Q: What surface does this nanobody cover? The target is an aminopeptidase N C-terminal domain-containing protein from Gammaproteobacteria, possibly just one domain of it.

Target sequence: YSDEELAFLIQHETNGFNQWQATQTLLERILLEDNSADTYIQAIQSTLPELVGSDPLLASRLFDVPTEGYLGSRIDQNYAPADIHVKREALLNRLAQELGSFWKDT

Starting nanobody: QVQLVESGGGLVQAGGSLRLSCAASGFIVSDHTMYWYRQAPGKEREWVAAIINFGITAEYADSVKGRFTISRDNAKNTVYLQMNSLKPEDTAVYYCYVRIRRMYWGQGTQVTVSA

A: It covers a patch of helices and loops, numbered here sequentially along each chain. Target residues I30, A37, A90 and L91 form a nonpolar spot beside D34, while A80, A82 and V86 surround the charged D83 and K87. All structures and binding changes here are computed predictions, not experimental observations.

Q: What does A50E do in the binder's CDR2?

A: Predicted affinity falls sharply, and the mutant has no reliable pose. A50 only grazes target V86, so a longer, charged side chain may not fit there.

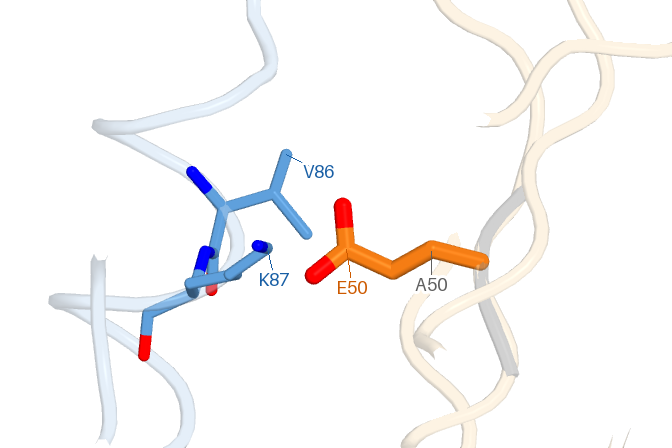
A50E overlaid on the incumbent's pose near V86 and K87, with the old side chain gray, the new one orange and target residues blue. Here and below, any dashes link polar atoms that lie close in one sampled model; some don't hold up in repeat predictions, and the text doesn't count them.

Q: And R99E, in CDR3?

A: Computed binding drops steeply, with no convincing placement. Binder R99 forms a salt bridge with target D83 and a hydrogen bond to the L32 backbone. Glutamate would give these up and probably repel D83, even though it removes a positive charge near K87.

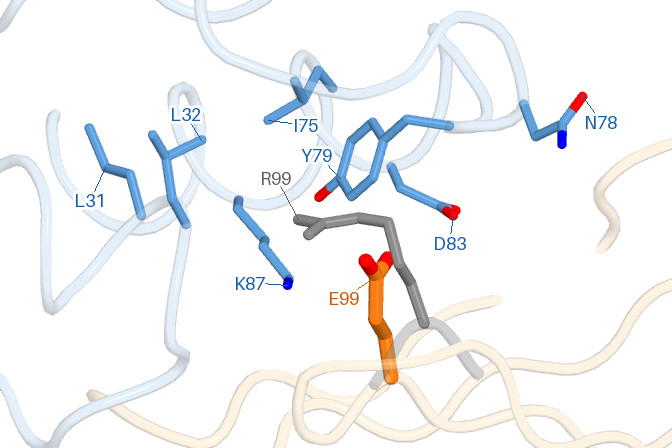
R99E with target L32, D83 and K87.

Q: What about Y35F, in CDR1?

A: Predicted affinity is about the same, so the starting design remains the incumbent. Binder Y35 hydrogen-bonds to the side chain and backbone of target D83 and rests against D83 and V86. Phenylalanine lacks those bonds but lies against D83 and K87, suggesting the hydroxyl is dispensable.

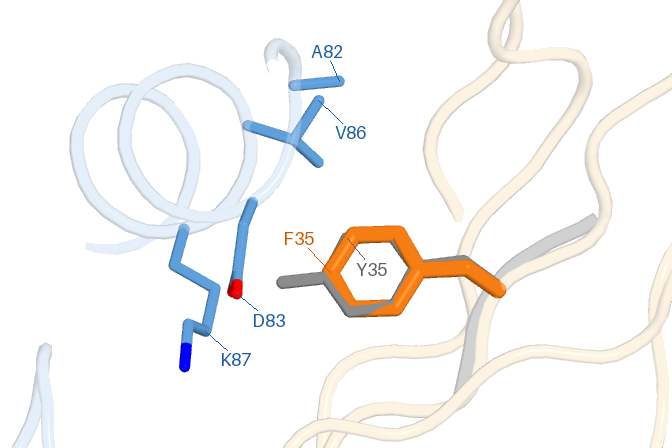
Y35F with target D83, V86 and K87.

Q: How does F54V fare in CDR2?

A: The modelled interaction gets much weaker, and the pose becomes uncertain. Binder F54 nestles among target I30, A37, A90 and L91. Valine is also hydrophobic, but probably too short to span them.

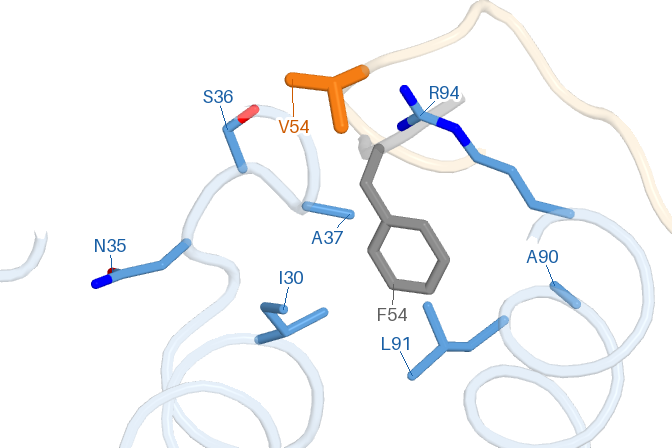
F54V overlaid on the incumbent's pose near target I30, A37, A90 and L91.

Q: Suppose Y35G and F54Y come together with R102S in CDR3?

A: The combination is expected to reduce affinity greatly and yields no dependable pose. It removes the binder's ring beside target D83, adds a hydroxyl at the nonpolar spot and shortens a residue that brushes Q77. Their separate effects are unknown.

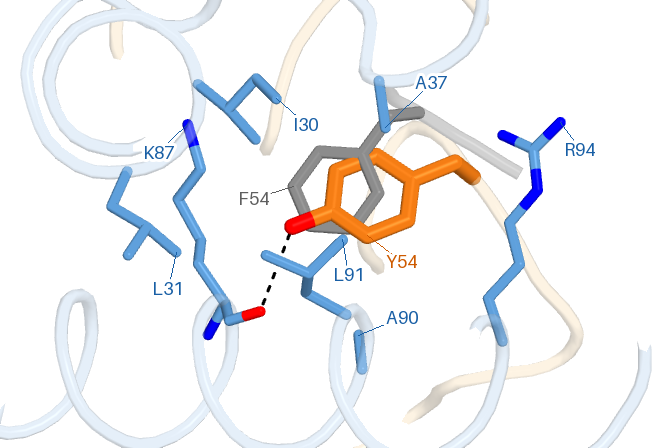
F54Y, from the combined mutant, with target I30, A37, A90 and L91.

Q: What happens with Y35D?

A: Computed binding goes far down, and no clear pose emerges. Aspartate gives up the tyrosine ring's contact with target D83 and V86, and may bring a negative charge close to D83.

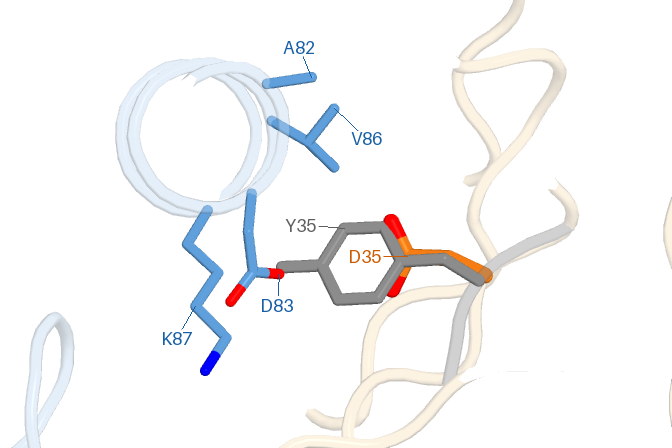
Y35D with target D83 and V86.

Q: And F54W?

A: Predicted affinity rises, and this mutant becomes the incumbent. Binder W54 retains phenylalanine's contacts and extends to target S36 and K87. It hydrogen-bonds to the I30 backbone, and its own backbone bonds to R94. The larger indole, with its hydrogen-bond donor, seems to suit this spot. Nearby, binder T33 gains a hydrogen bond to target D34, and binder I56 meets R94.

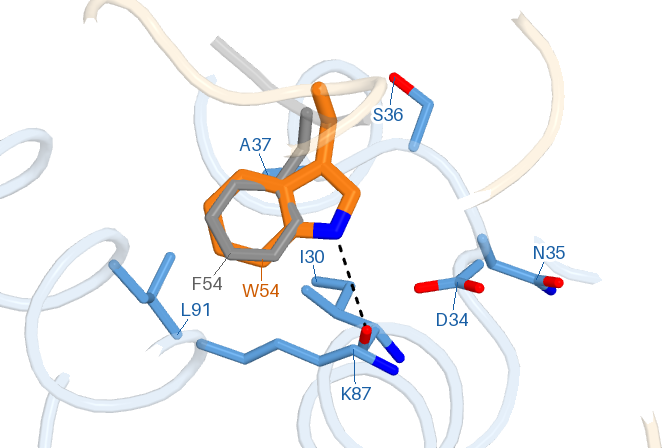
F54W with target I30, S36, A37, K87 and L91.

Q: With W54 in place, what does Y35R do?

A: The modelled interaction weakens greatly, leaving no trustworthy pose. In the incumbent, Y35 leans on target D83 and bonds to its backbone. Arginine could in principle pair with D83, but may be crowded by the positive charges of target K87 and binder R99.

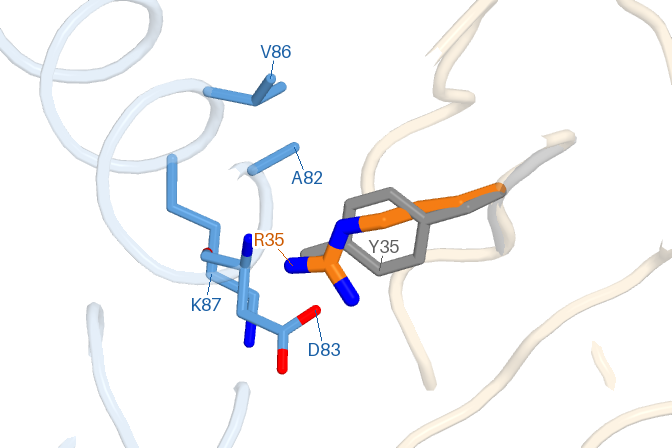
Y35R overlaid on the incumbent's pose near target D83 and K87.

Q: How about Y35K?

A: Predicted affinity again falls a long way, without a settled pose. Lysine likewise trades the ring beside target D83 for a flexible, positive chain. Being opposite in charge to D83 is apparently not enough.

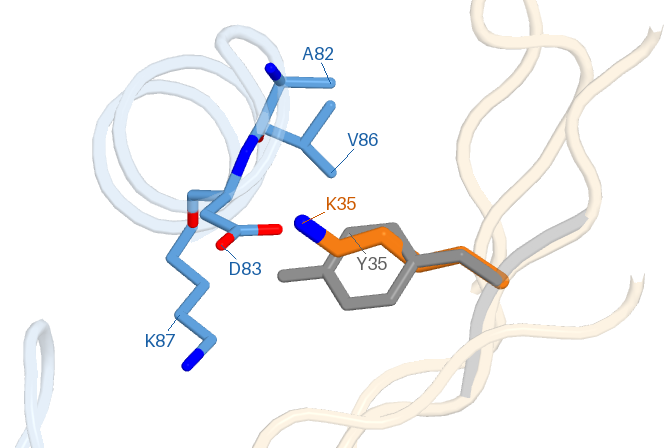
Y35K overlaid on the incumbent's pose near target D83 and K87.

Q: What comes of R101S, in CDR3?

A: It is expected to reduce affinity. Arginine and serine alike only skim target Q77, so local contacts don't explain the result. Elsewhere, binder W54 and I56 lose their contacts with target R94, which may contribute.

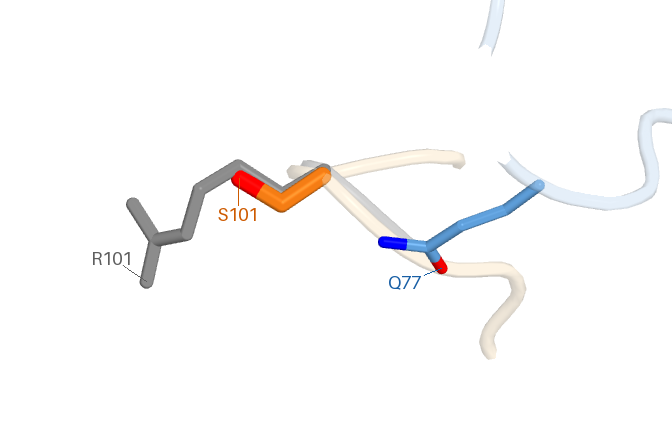
R101S with target Q77.

Q: What if Y35L is combined with Y97N and R102Y in CDR3?

A: Computed binding goes down heavily, and the placement is unresolved. Binder Y35 and Y97 each lie against target D83 and hydrogen-bond to it, while R102 hardly reaches Q77. Losing the rings is a plausible cause, but no edit is isolated.

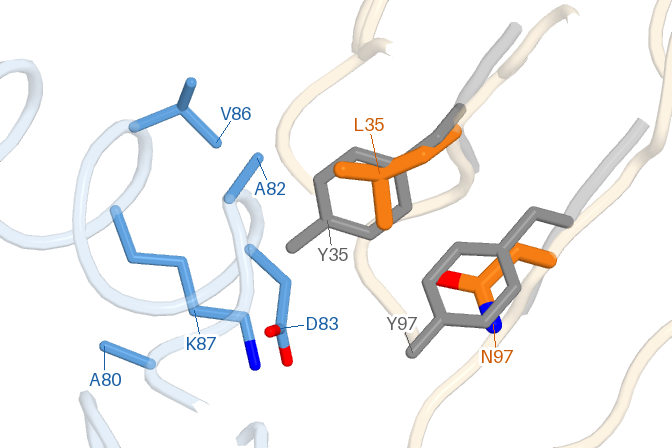
Y35L and Y97N with target A80, D83 and V86.

Q: And Y97D alone?

A: The modelled interaction becomes far weaker, with no credible pose. Binder Y97 covers target A80 and D83 and hydrogen-bonds to D83. Aspartate offers little surface for packing and would probably repel that carboxylate.

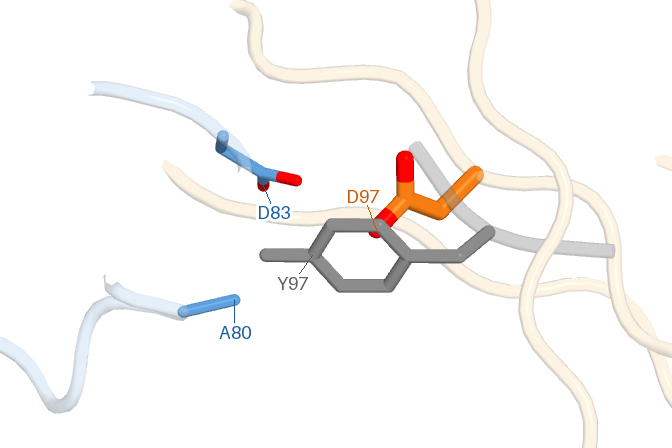
Y97D with target A80 and D83.

Q: What about H32R and Y35E in CDR1, together with G55A in CDR2?

A: Computed binding goes up, making this the incumbent. At binder position 32, a hydrogen bond to target D34 gives way to one with the E33 backbone. A55 lightly touches A90, where glycine had no steady contact. W54 gains L31 and a hydrogen bond to D34, while leaving S36 and A37.

E35 loses tyrosine's bond and puts a negative charge near target D83, which looks unfavorable. It may simply be tolerated in this company; none of these edits can be credited individually.

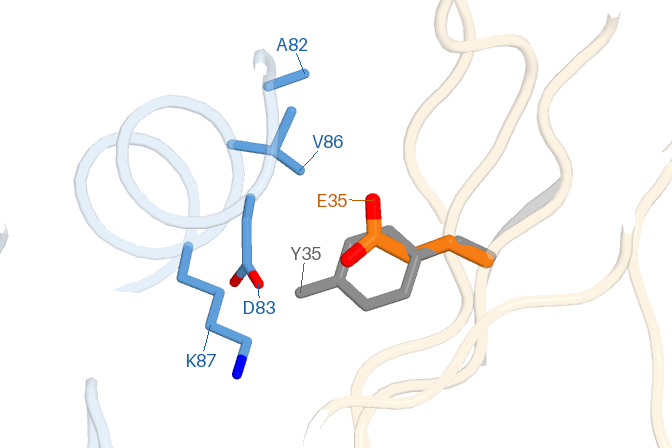
Y35E, from the combined mutant, with target D83, V86 and K87.

Q: From that design, what does R32D do?

A: Predicted affinity falls steeply. The binder loses arginine's hydrogen bond to the target E33 backbone, and aspartate sits near the similarly charged D34. W54 also loses its bond to D34. Repulsion at this acidic stretch is a likely reason.

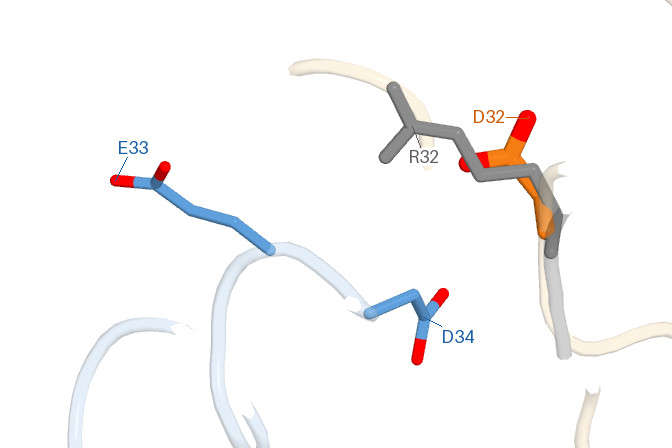
R32D with target E33 and D34.

Q: And I56L, in CDR2?

A: This edit is expected to enhance affinity, and the mutant takes over as incumbent. Leucine lies against target R94 and Q97 just as isoleucine does, so its partners don't explain the gain. A small adjustment across the interface might: binder E35 now rests on target D83, Y37 bonds to the D83 backbone, and R99 meets L32, although Y97's bond and W105's contact with A80 are lost.

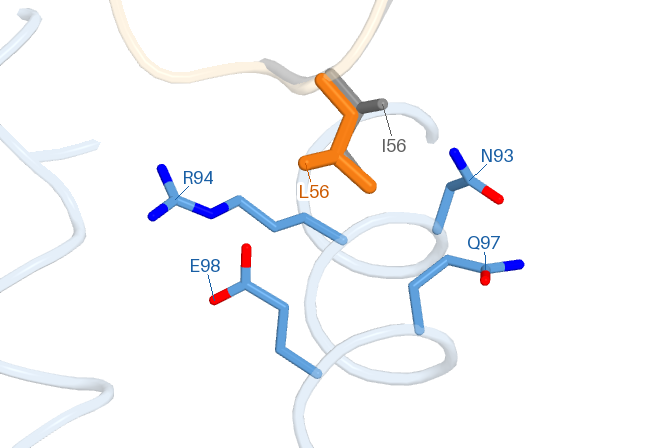
I56L with target R94 and Q97.

Q: How does T33K fare in CDR1?

A: Computed binding drops sharply, and no firm pose is found. Binder T33 hydrogen-bonds to target D34 through side chain and backbone, and touches K87. Lysine may be too long for that arrangement and could repel K87.

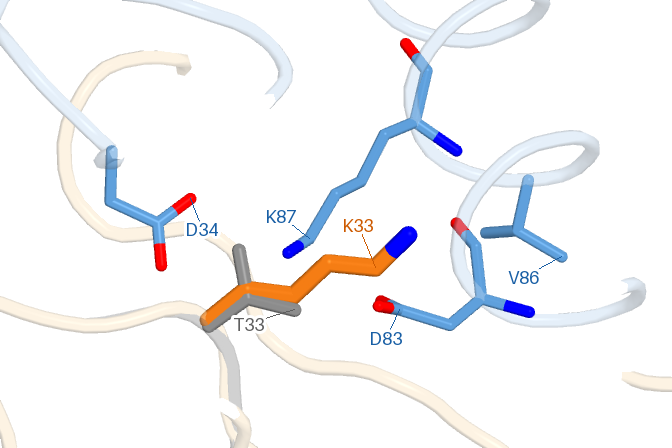
T33K overlaid on the incumbent's pose near target D34 and K87.

Q: What about T33D with E59D in CDR2 and R102K in CDR3?

A: The modelled interaction gets much weaker. Binder D33 gains a salt bridge with target K87, but loses threonine's side-chain bond to D34 and brings like charge near it. The shorter D59 loses contact with V86 and A90, while K102 still meets Q77. W54 also loses its I30 bond and L31 contact. The blame can't be assigned to one edit.

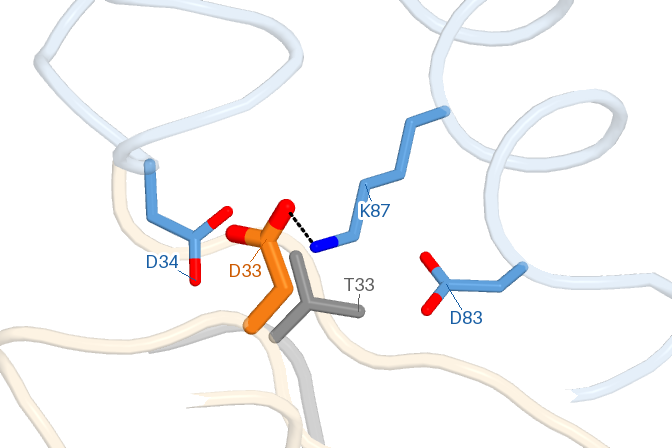
T33D, from the combined mutant, with target D34 and K87.

Q: Which design comes out best overall?

A: The one carrying H32R, Y35E, F54W, G55A and I56L. Its predicted affinity is far above the starting design's, and its interface is modelled with confidence.

Final sequence: QVQLVESGGGLVQAGGSLRLSCAASGFIVSDRTMEWYRQAPGKEREWVAAIINWALTAEYADSVKGRFTISRDNAKNTVYLQMNSLKPEDTAVYYCYVRIRRMYWGQGTQVTVSA

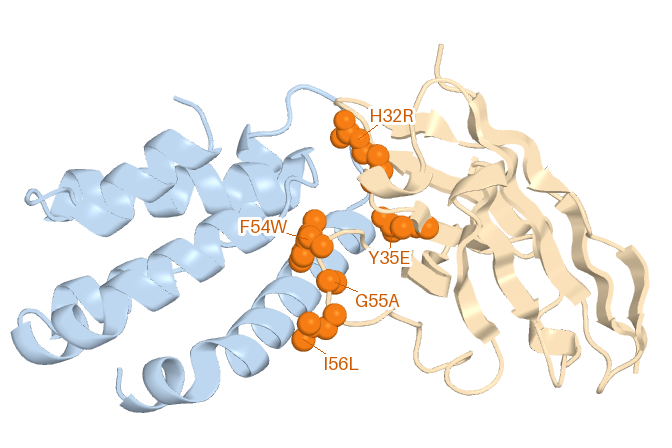
The final complex, with the target pale blue, the binder pale orange and side chains that differ from the start as orange spheres.

Q: So what does this target want from a binder?

A: The predictions favor a large aromatic at binder position 54, with tryptophan best among those tried, against target I30, L31, A90 and L91. Around target D83, they favor keeping binder Y97 for packing and hydrogen bonding, and R99 for its salt bridge. Beside target E33 and D34, they favor hydrogen-bonding residues such as binder R32 and the compact T33. Leucine is preferred to isoleucine at 56, against target R94 and Q97, and binder R101 is worth keeping despite its slight contact.

Binder position 35 follows no simple charge rule: tyrosine and phenylalanine fare alike, glutamate appears only in a favorable combination, and aspartate, lysine and arginine fare poorly. The predictions also argue against acidic residues at binder positions 32, 50, 97 and 99, lysine at 33, and a small side chain like valine at 54.